User: Here are the two sequences I'm working from.
Target, a DUF4365 domain-containing protein from Bacteria: MELQQITPERKKGTENFKFDNETLNFKLNDFWIWNQSNLIENRTRGILAEFIVKKALDIKEGVRIEWDCYDLITENGIKIEIKSAAYIQSWKQKKYSTIQFGIAQSVGDPLHVEYDGNIKRWSDFYIFCVLNNKDQETLNPIDLNQWSFYVLKTEVLNDKIPTQKTIGLNSLLRLNPIKCNFNELKSVIK
Starting binder, a minibinder of 65 residues: RKFSREEIMRVLVRYYKMLSDDDDDDDPDNDDDRERQFRRLQFLLQRFFGDDKELWDEFRREANQ

Co-folded model of the target and the binder:
Amino acid sequence: MELQQITPERKKGTENFKFDNETLNFKLNDFWIWNQSNLIENRTRGILAEFIVKKALDIKEGVRIEWDCYDLITENGIKIEIKSAAYIQSWKQKKYSTIQFGIAQSVGDPLHVEYDGNIKRWSDFYIFCVLNNKDQETLNPIDLNQWSFYVLKTEVLNDKIPTQKTIGLNSLLRLNPIKCNFNELKSVIK
Amino acid sequence: RKFSREEIMRVLVRYYKMLSDDDDDDDPDNDDDRERQFRRLQFLLQRFFGDDKELWDEFRREANQ
Repeated sequence: MELQQITPERKKGTENFKFDNETLNFKLNDFWIWNQSNLIENRTRGILAEFIVKKALDIKEGVRIEWDCYDLITENGIKIEIKSAAYIQSWKQKKYSTIQFGIAQSVGDPLHVEYDGNIKRWSDFYIFCVLNNKDQETLNPIDLNQWSFYVLKTEVLNDKIPTQKTIGLNSLLRLNPIKCNFNELKSVIK
Repeated sequence: RKFSREEIMRVLVRYYKMLSDDDDDDDPDNDDDRERQFRRLQFLLQRFFGDDKELWDEFRREANQ
């Protein structure tokens, strides 16, 4: 017996848990709320940033795939890598965090039909998302006014810093990215 | 063109070595990218090698050189 790869199906979140042919009184979205409510935590904040950009670009609904070589793809095939950072973290801090992003090359997906055998950056654009509120009392990651977005063509990273693994905010700004807000993202990505 | 198992092995070994390179730029406060990349590597190894002990042994040997 061989078990096949499972293709994920989009869920509504309203599905009830079941046991012994009984429908239980808690739902799939109760699990999601329990699991993902800490929006400041680094992993969750990163996924939230992807979702924010997805909504800004009107990207088709689906199921997030953790292991793709890019985070988003537009209807006309533009591949996007999303990075996030914040000044305030989920732990006790004595000072604001430095804004820094991972920009390392990756192996991609060797099973993909377009795979070329290289370790490289696989997107056409990077969007660097900064949760910029420095006031812990008003910090709210779902208030989109608290985010700034820096859009940079991947070719600029490849030309200027081909092998560099991280980039700080000041160094990013010297590459002349397009700084925009949530409403401006769609007009910049084309 | 399809890549052979040896070609895939070499790419995954090179990727592991790249991720293991001790760069001085890591700031843990905002950057979990290295950890995410290691999880991606583990997923790919499982996908390509599955439960083939010989391929896993070969990967471990190549990665430690």
Where does the binder sit, and how far can the answers be trusted?

Expert: The structures and outcomes here are all computed, so each verdict is a predicted shift in binding, not something measured. The target's site is mixed. Asp71, Glu81, Lys83 and Gln100 to Gly102 lie on strands, Asn42, Arg43, Arg45 and Glu50 on helices, and Trp67 to Tyr70, Ser106 to Leu111, Tyr115 to Gly117, Ile119 and Lys165 in loops. The binder's first helix covers Val107 and Ile119 of the target. An aspartate-rich loop follows, and the second helix crosses the charged strands and reaches the target's Trp67, Pro110 and Leu111.

User: Begin with P28G, at the start of the binder's second helix. What does it do?

Expert: The predicted effect is neutral, so the baseline stays as it is. Pro28 only brushes the target's Asn42, and Gly28 has no lasting contact at all. Little is there to lose, which probably explains the result.

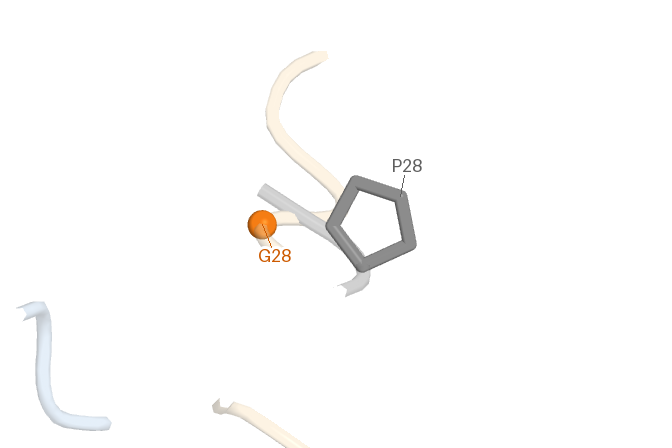
Close-up of P28G, with the old side chain in gray and the new one in orange; no target residue, which would be blue, is close enough to be drawn. Only one of the repeated predictions is pictured each time, with dashes for its possible hydrogen bonds; the discussion ignores those that don't recur across predictions.

User: Next is F43L, further along the second helix.

Expert: This variant is also predicted to be neutral, and Phe43 stays in the baseline. Phe43 rests against the target's Trp67; Leu43 still does, and touches Glu66 too. One greasy side chain replaces another, so the surface it offers Trp67 is probably similar enough.

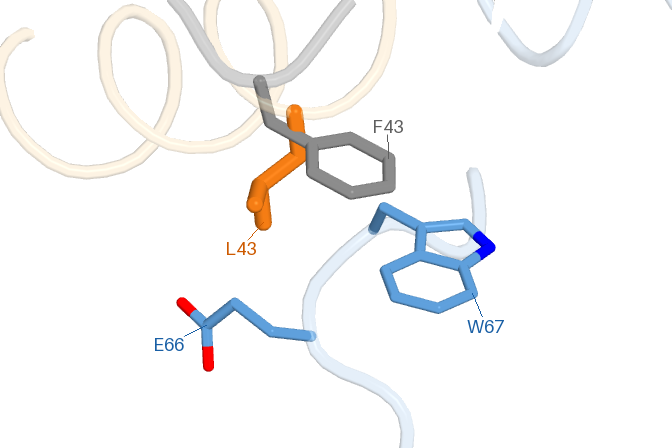
Close-up of F43L, with the target's Glu66 and Trp67.

User: What about D27N, at the end of the acidic loop?

Expert: The predicted effect is positive, and Asn27 joins the baseline. Asp27 merely grazes the target's Thr98 and Gln100. Asn27 hydrogen-bonds to both the backbone and the side chain of Thr98 and lies against Gln100. Asparagine is polar but uncharged, so a likely reason is that it relieves some of the negative charge crowded into this loop.

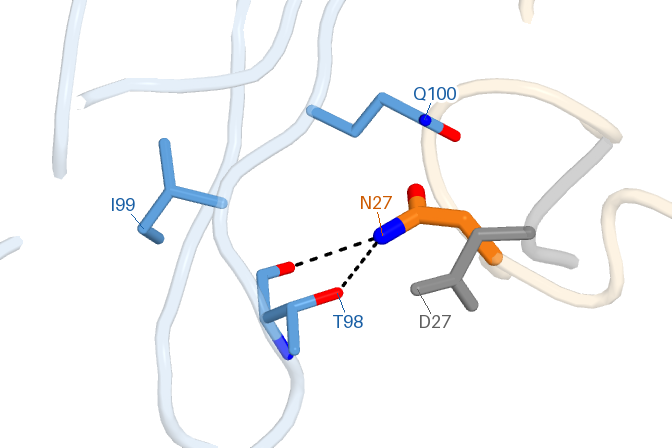
Close-up of D27N, with the target's Thr98, Ile99 and Gln100.

User: Now a pair on the second helix, R36K + L44I.

Expert: The predicted effect is positive, and both substitutions are carried forward. Arg36 forms salt bridges with the target's Glu50, Asp71 and Glu81, though it also sits near the like-charged Arg64. Lys36 keeps the bridges to Glu50 and Asp71, loses the one to Glu81, and touches Glu66. Ile44 stays against Pro110, as Leu44 did. Positive charge plainly suits this acidic patch, but both residues have it, so the contacts don't explain the gain. Nor can it be assigned to either substitution.

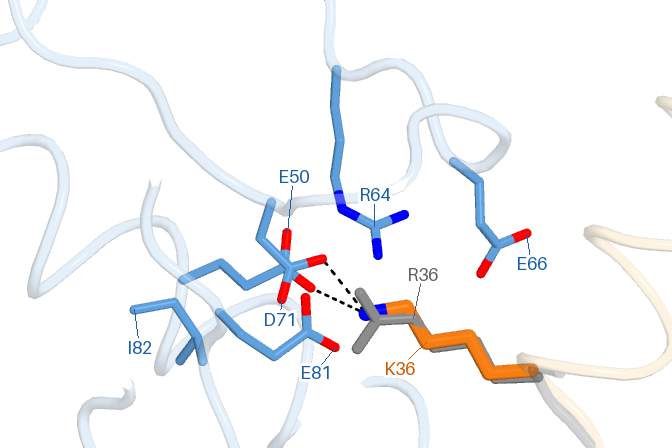
Close-up of R36K, with the target's Glu50, Arg64, Glu66, Asp71, Glu81 and Ile82.

User: Another pair on that helix: N30V + F43R.

Expert: The predicted effect is positive, and the baseline takes both. Asn30 hydrogen-bonds to the target's Gln100 and to the backbone of Phe101 and Gly102. Val30 gives up those bonds and nestles against Gln100, Phe101 and Thr166. Phe43 leaves Trp67, and Arg43 finds no lasting partner in this model. The nonpolar valine may suit Phe101 better, but the two substitutions are not separated, so that remains a guess.

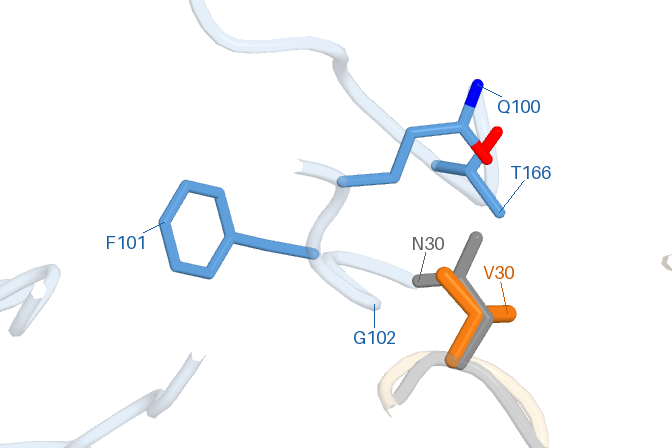
Close-up of N30V, with the target's Gln100, Phe101, Gly102 and Thr166.

User: Turn to the loops, with F3Y + D22Q.

Expert: The predicted effect is neutral, and neither substitution is kept. Phe3 lies against the target's Tyr115, Asp116 and Gly117. Tyr3 does the same and adds a hydrogen bond to the backbone of Asp116. Asp22 has no lasting contact, whereas Gln22 rests on Lys165. These extra contacts sit at the edge of the interface and seem to add little.

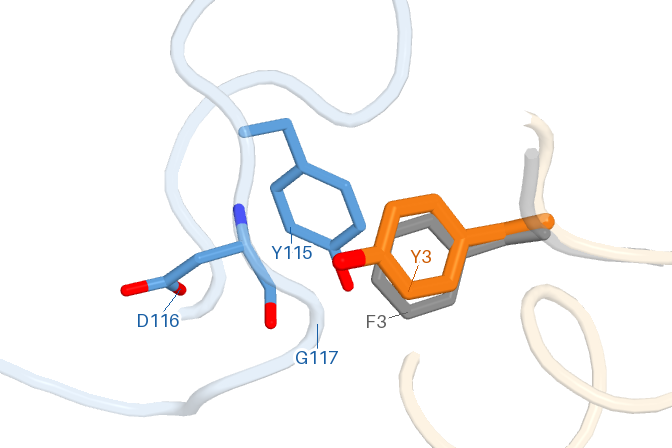
Close-up of F3Y, with the target's Tyr115, Asp116 and Gly117.

User: Try F3Y + D29N, the second one near the start of helix two.

Expert: The predicted effect is negative, so the baseline is unchanged. Tyr3 gains the same bond to the backbone of Asp116. Asp29 hydrogen-bonds to the target's Asn42 and Gln89 and to the backbone of Ala86, and forms a salt bridge with Arg45. Asn29 keeps hydrogen bonds to Arg45, Gln89 and the Ala86 backbone and adds one to the Thr98 backbone, but loses Asn42. Without its negative charge, it can only hydrogen-bond to Arg45, a plausible reason for the loss, though this pair alone cannot prove which substitution is to blame.

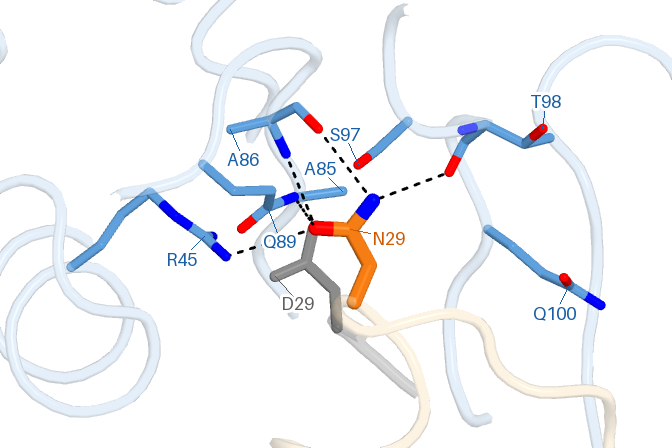
Close-up of D29N, with the target's Arg45, Ala85, Ala86, Gln89, Ser97, Thr98 and Gln100.

User: And N64S, near the binder's C-terminus?

Expert: The predicted effect is neutral, and Asn64 stays. Neither Asn64 nor Ser64 has a lasting contact with the target, so a swap between two small polar residues here probably has little to act on.

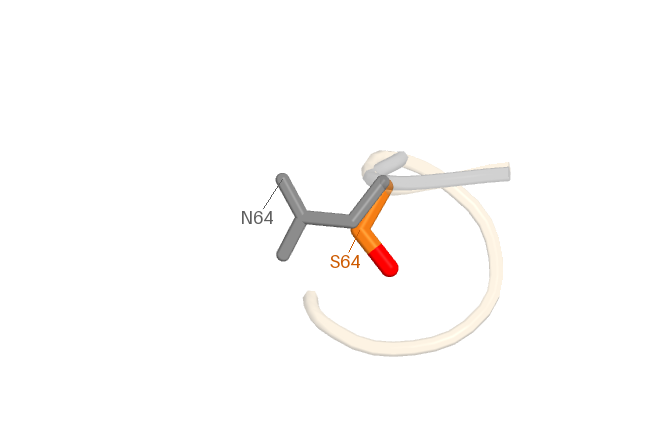
Close-up of N64S, with no target residue close enough to be drawn.

User: What if F3Y is combined with D31A?

Expert: This variant is predicted to be neutral, and the baseline keeps Phe3 and Asp31. Tyr3 again adds its bond to the backbone of the target's Asp116. Position 31 has no lasting contact as aspartate or as alanine, so removing that charge seems to matter little.

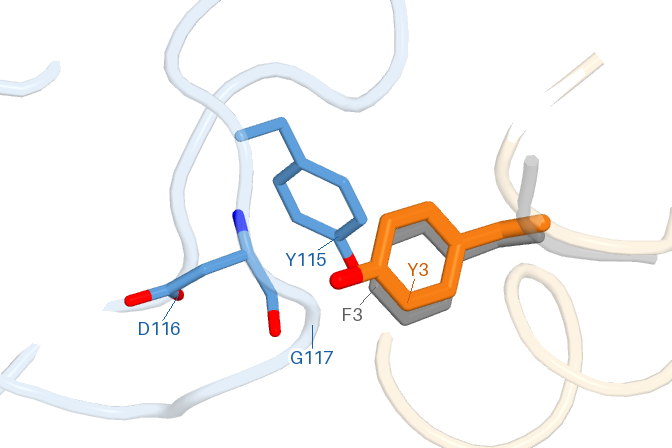
Close-up of F3Y in the variant that also carries D31A, with the target's Tyr115, Asp116 and Gly117.

User: Back to the acidic loop for D22E + D25N.

Expert: The predicted effect is neutral, and neither is adopted. Glu22, longer than Asp22, reaches the target's Lys165 and forms a salt bridge. Asn25 grazes Gln100 and Thr166 just as Asp25 does. A lone salt bridge from a flexible loop may be worth little.

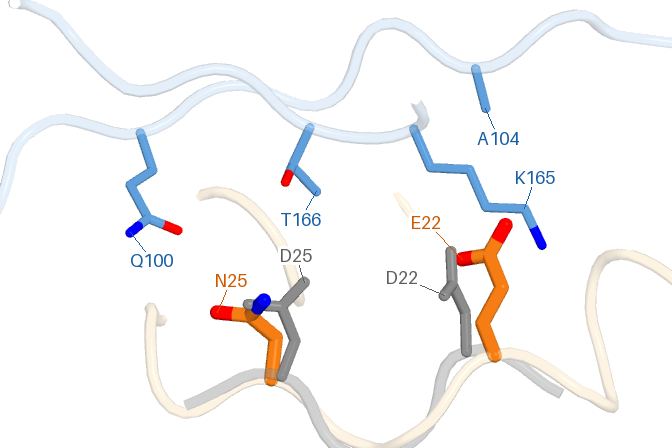
Close-up of D22E + D25N, with the target's Gln100, Ala104, Lys165 and Thr166.

User: Now D33Y + F48I, both on the second helix.

Expert: The predicted effect is negative, and the baseline stands. Asp33 forms a salt bridge with the target's Lys83, despite the like charge of Glu81 nearby. Tyr33 hydrogen-bonds to Lys83 and touches Gly102, but carries no charge. Ile48 rests on Pro110 and Leu111, where Phe48 only brushes Leu111. The lost salt bridge is the likelier cause, though the pair does not isolate it.

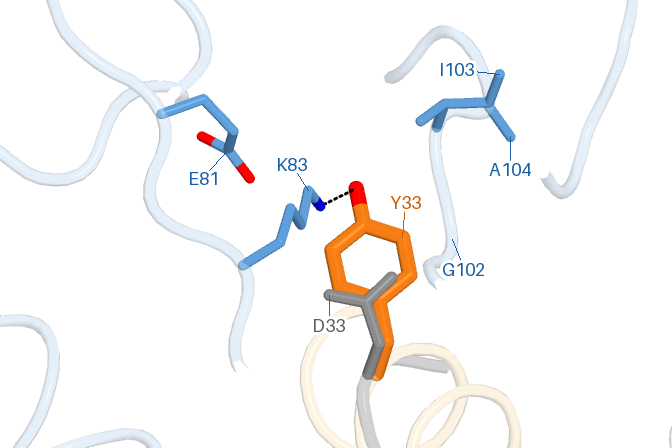
Close-up of D33Y, with the target's Glu81, Lys83, Gly102, Ile103 and Ala104.

User: What does F3Y do by itself?

Expert: The predicted effect is neutral, and Phe3 remains. Tyr3 keeps the contacts with the target's Tyr115, Asp116 and Gly117 and gains the hydrogen bond to the Asp116 backbone. Either aromatic ring seems to serve, with no visible payoff for the added hydroxyl. That also makes D29N the likelier culprit in the earlier pair.

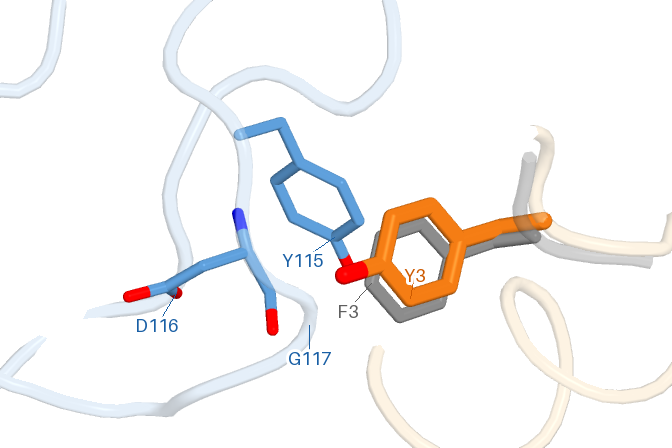
Close-up of F3Y as a single substitution, with the target's Tyr115, Asp116 and Gly117.

User: Position 27 again, with N27Y + Q37R.

Expert: The predicted effect is neutral, and the baseline keeps Asn27 and Gln37. Tyr27 loses both hydrogen bonds to the target's Thr98 but lies against Thr98 and Gln100. Gln37 brushes Glu81 and Lys83, while Arg37 brushes only Ala104. Tyrosine is uncharged like asparagine, so its broad ring may make up for the lost bonds.

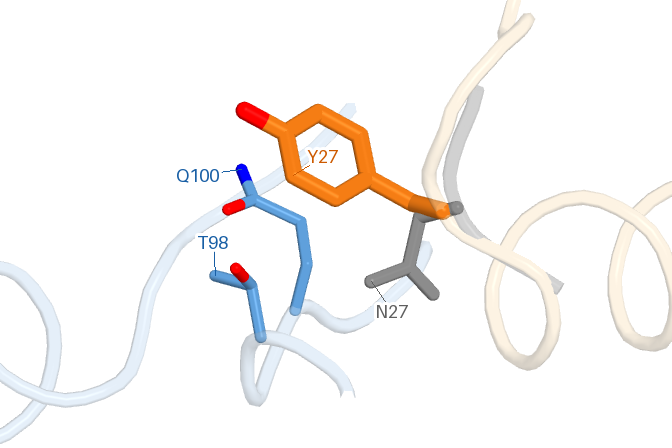
Close-up of N27Y, with the target's Thr98 and Gln100.

User: And D22Q without a partner?

Expert: The predicted effect is neutral, so Asp22 stays. Gln22 rests on the target's Lys165, which Asp22 does not hold steadily. As with the earlier substitutions here, reaching that lysine brings no predicted gain.

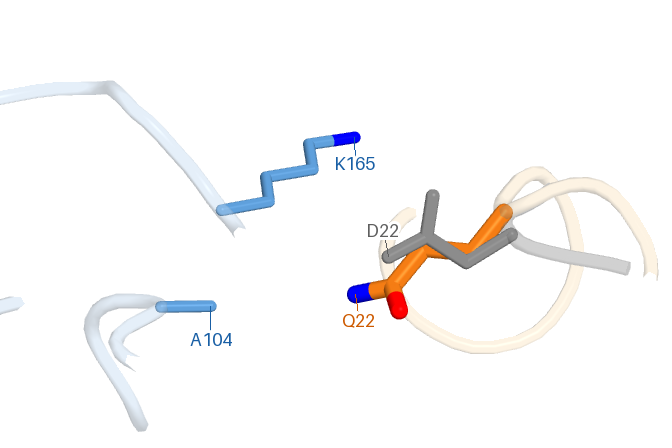
Close-up of D22Q, with the target's Ala104 and Lys165.

User: Next, R43F + F48L.

Expert: The predicted effect is neutral, and neither substitution is kept. Phe43 returns to the target's Trp67, where Arg43 has no lasting contact. Leu48 lies against Pro110 and Leu111, while Phe48 only grazes Leu111. Those nonpolar gains may be offset by contacts lost elsewhere, including Asp29's hydrogen bond to Asn42.

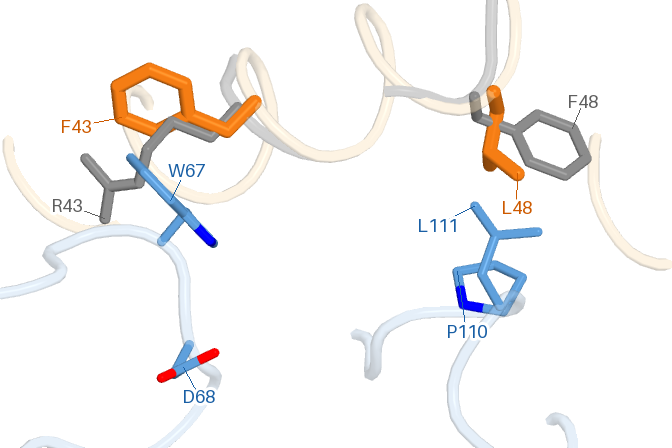
Close-up of R43F + F48L, with the target's Trp67, Asp68, Pro110 and Leu111.

User: What about Y15G, in the middle of the first helix?

Expert: The predicted effect is positive, and Gly15 enters the baseline. Tyr15 rests against the target's Ser106, Val107 and Ile119; Gly15 barely grazes the last two. Elsewhere, the backbone of Met18 gains a hydrogen bond to Lys165, and Phe48 settles on Pro110. Losing a large aromatic side chain would normally look costly, and the contacts do not really explain the gain.

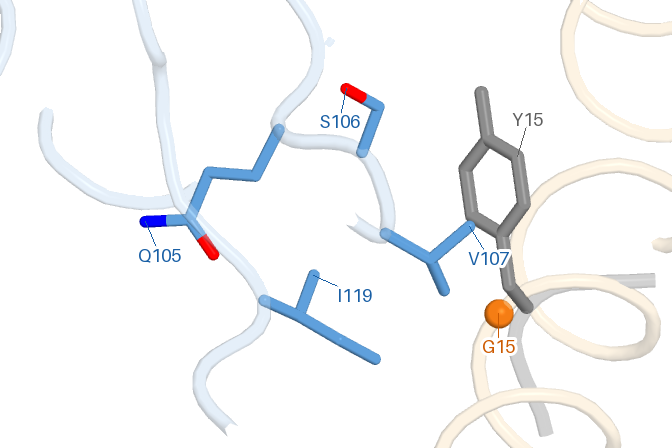
Close-up of Y15G, with the target's Gln105, Ser106, Val107 and Ile119.

User: Then V11I, one turn earlier on that helix.

Expert: The predicted effect is negative, and Val11 stays. Val11 sits against the target's Ile119. Ile11 shifts to Tyr115 and Gly117 instead. Both are nonpolar, so the likely problem is isoleucine's extra bulk.

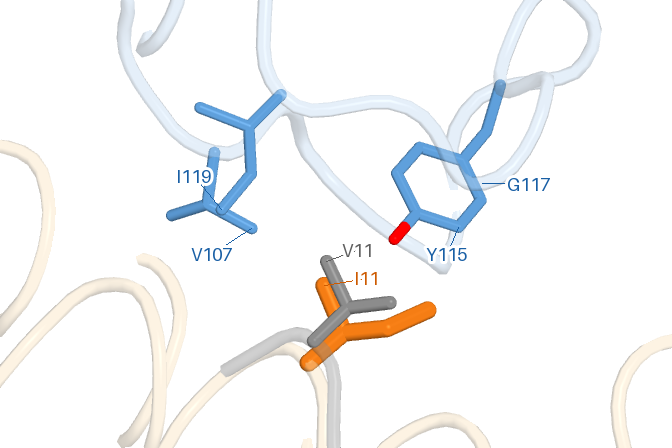
Close-up of V11I, with the target's Val107, Tyr115, Gly117 and Ile119.

User: And D31A alone?

Expert: The predicted effect is neutral, and Asp31 stays. Neither side chain has a lasting contact with the target, in keeping with the earlier pair that included D31A.

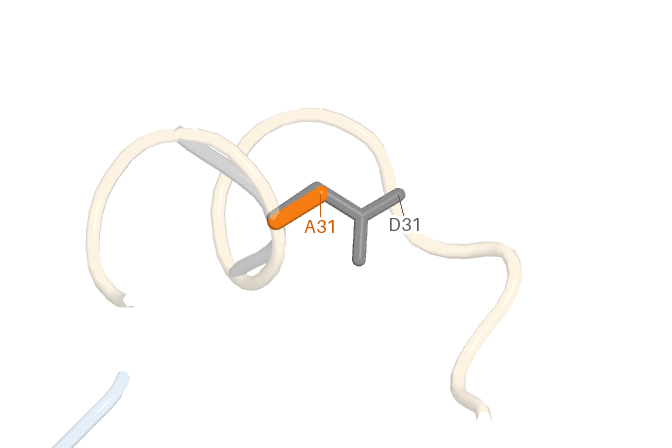
Close-up of D31A, with no target residue close enough to be drawn.

User: Which design is best overall?

Expert: The baseline carrying Y15G, D27N, N30V, R36K, F43R and L44I. It is predicted to be far better than the start, and its modelled interface is confident. Arg43 now forms a salt bridge with the target's Asp68.
Best design: RKFSREEIMRVLVRGYKMLSDDDDDDNPDVDDDREKQFRRLQRILQRFFGDDKELWDEFRREANQ

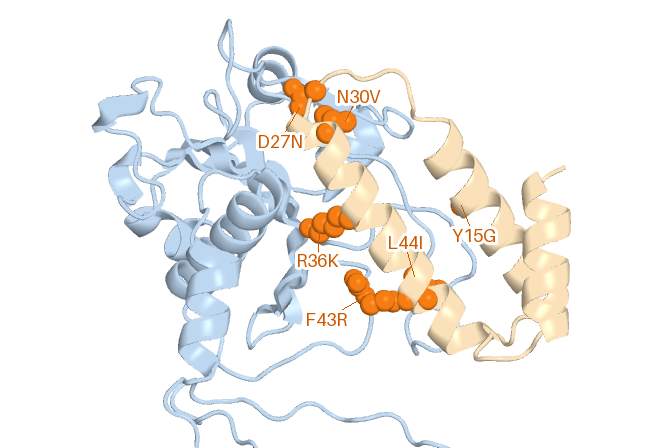
The whole final complex, target in pale blue and binder in pale orange, with side chains that differ from the start shown as orange spheres.

User: So what does this target want from a binder?

Expert: The predictions favor matching charge along the second helix. Keep an acid at 29 for the target's Arg45 and, more tentatively, at 33 for Lys83; the variants that neutralize them are predicted to be worse, though each carries a second substitution. Keep a positive residue at 36 for Glu50 and Asp71. Position 30 appears to accept a small nonpolar side chain beside Phe101, but valine is tested only together with F43R. Position 43 tolerates leucine, phenylalanine or arginine.

On the first helix, the predictions favor valine at 11, against Ile119, and glycine over tyrosine at 15, for reasons the contacts leave open. An aromatic at 3 suits Tyr115 to Gly117, with or without a hydroxyl. At 27, an uncharged residue such as asparagine looks better than aspartate.

What to avoid is extra bulk at 11 and loss of the acids at 29 and 33. Substitutions at 22, 31 and 64 change little, so new contacts at the rim, such as those with Lys165, are a poor guide to predicted gains.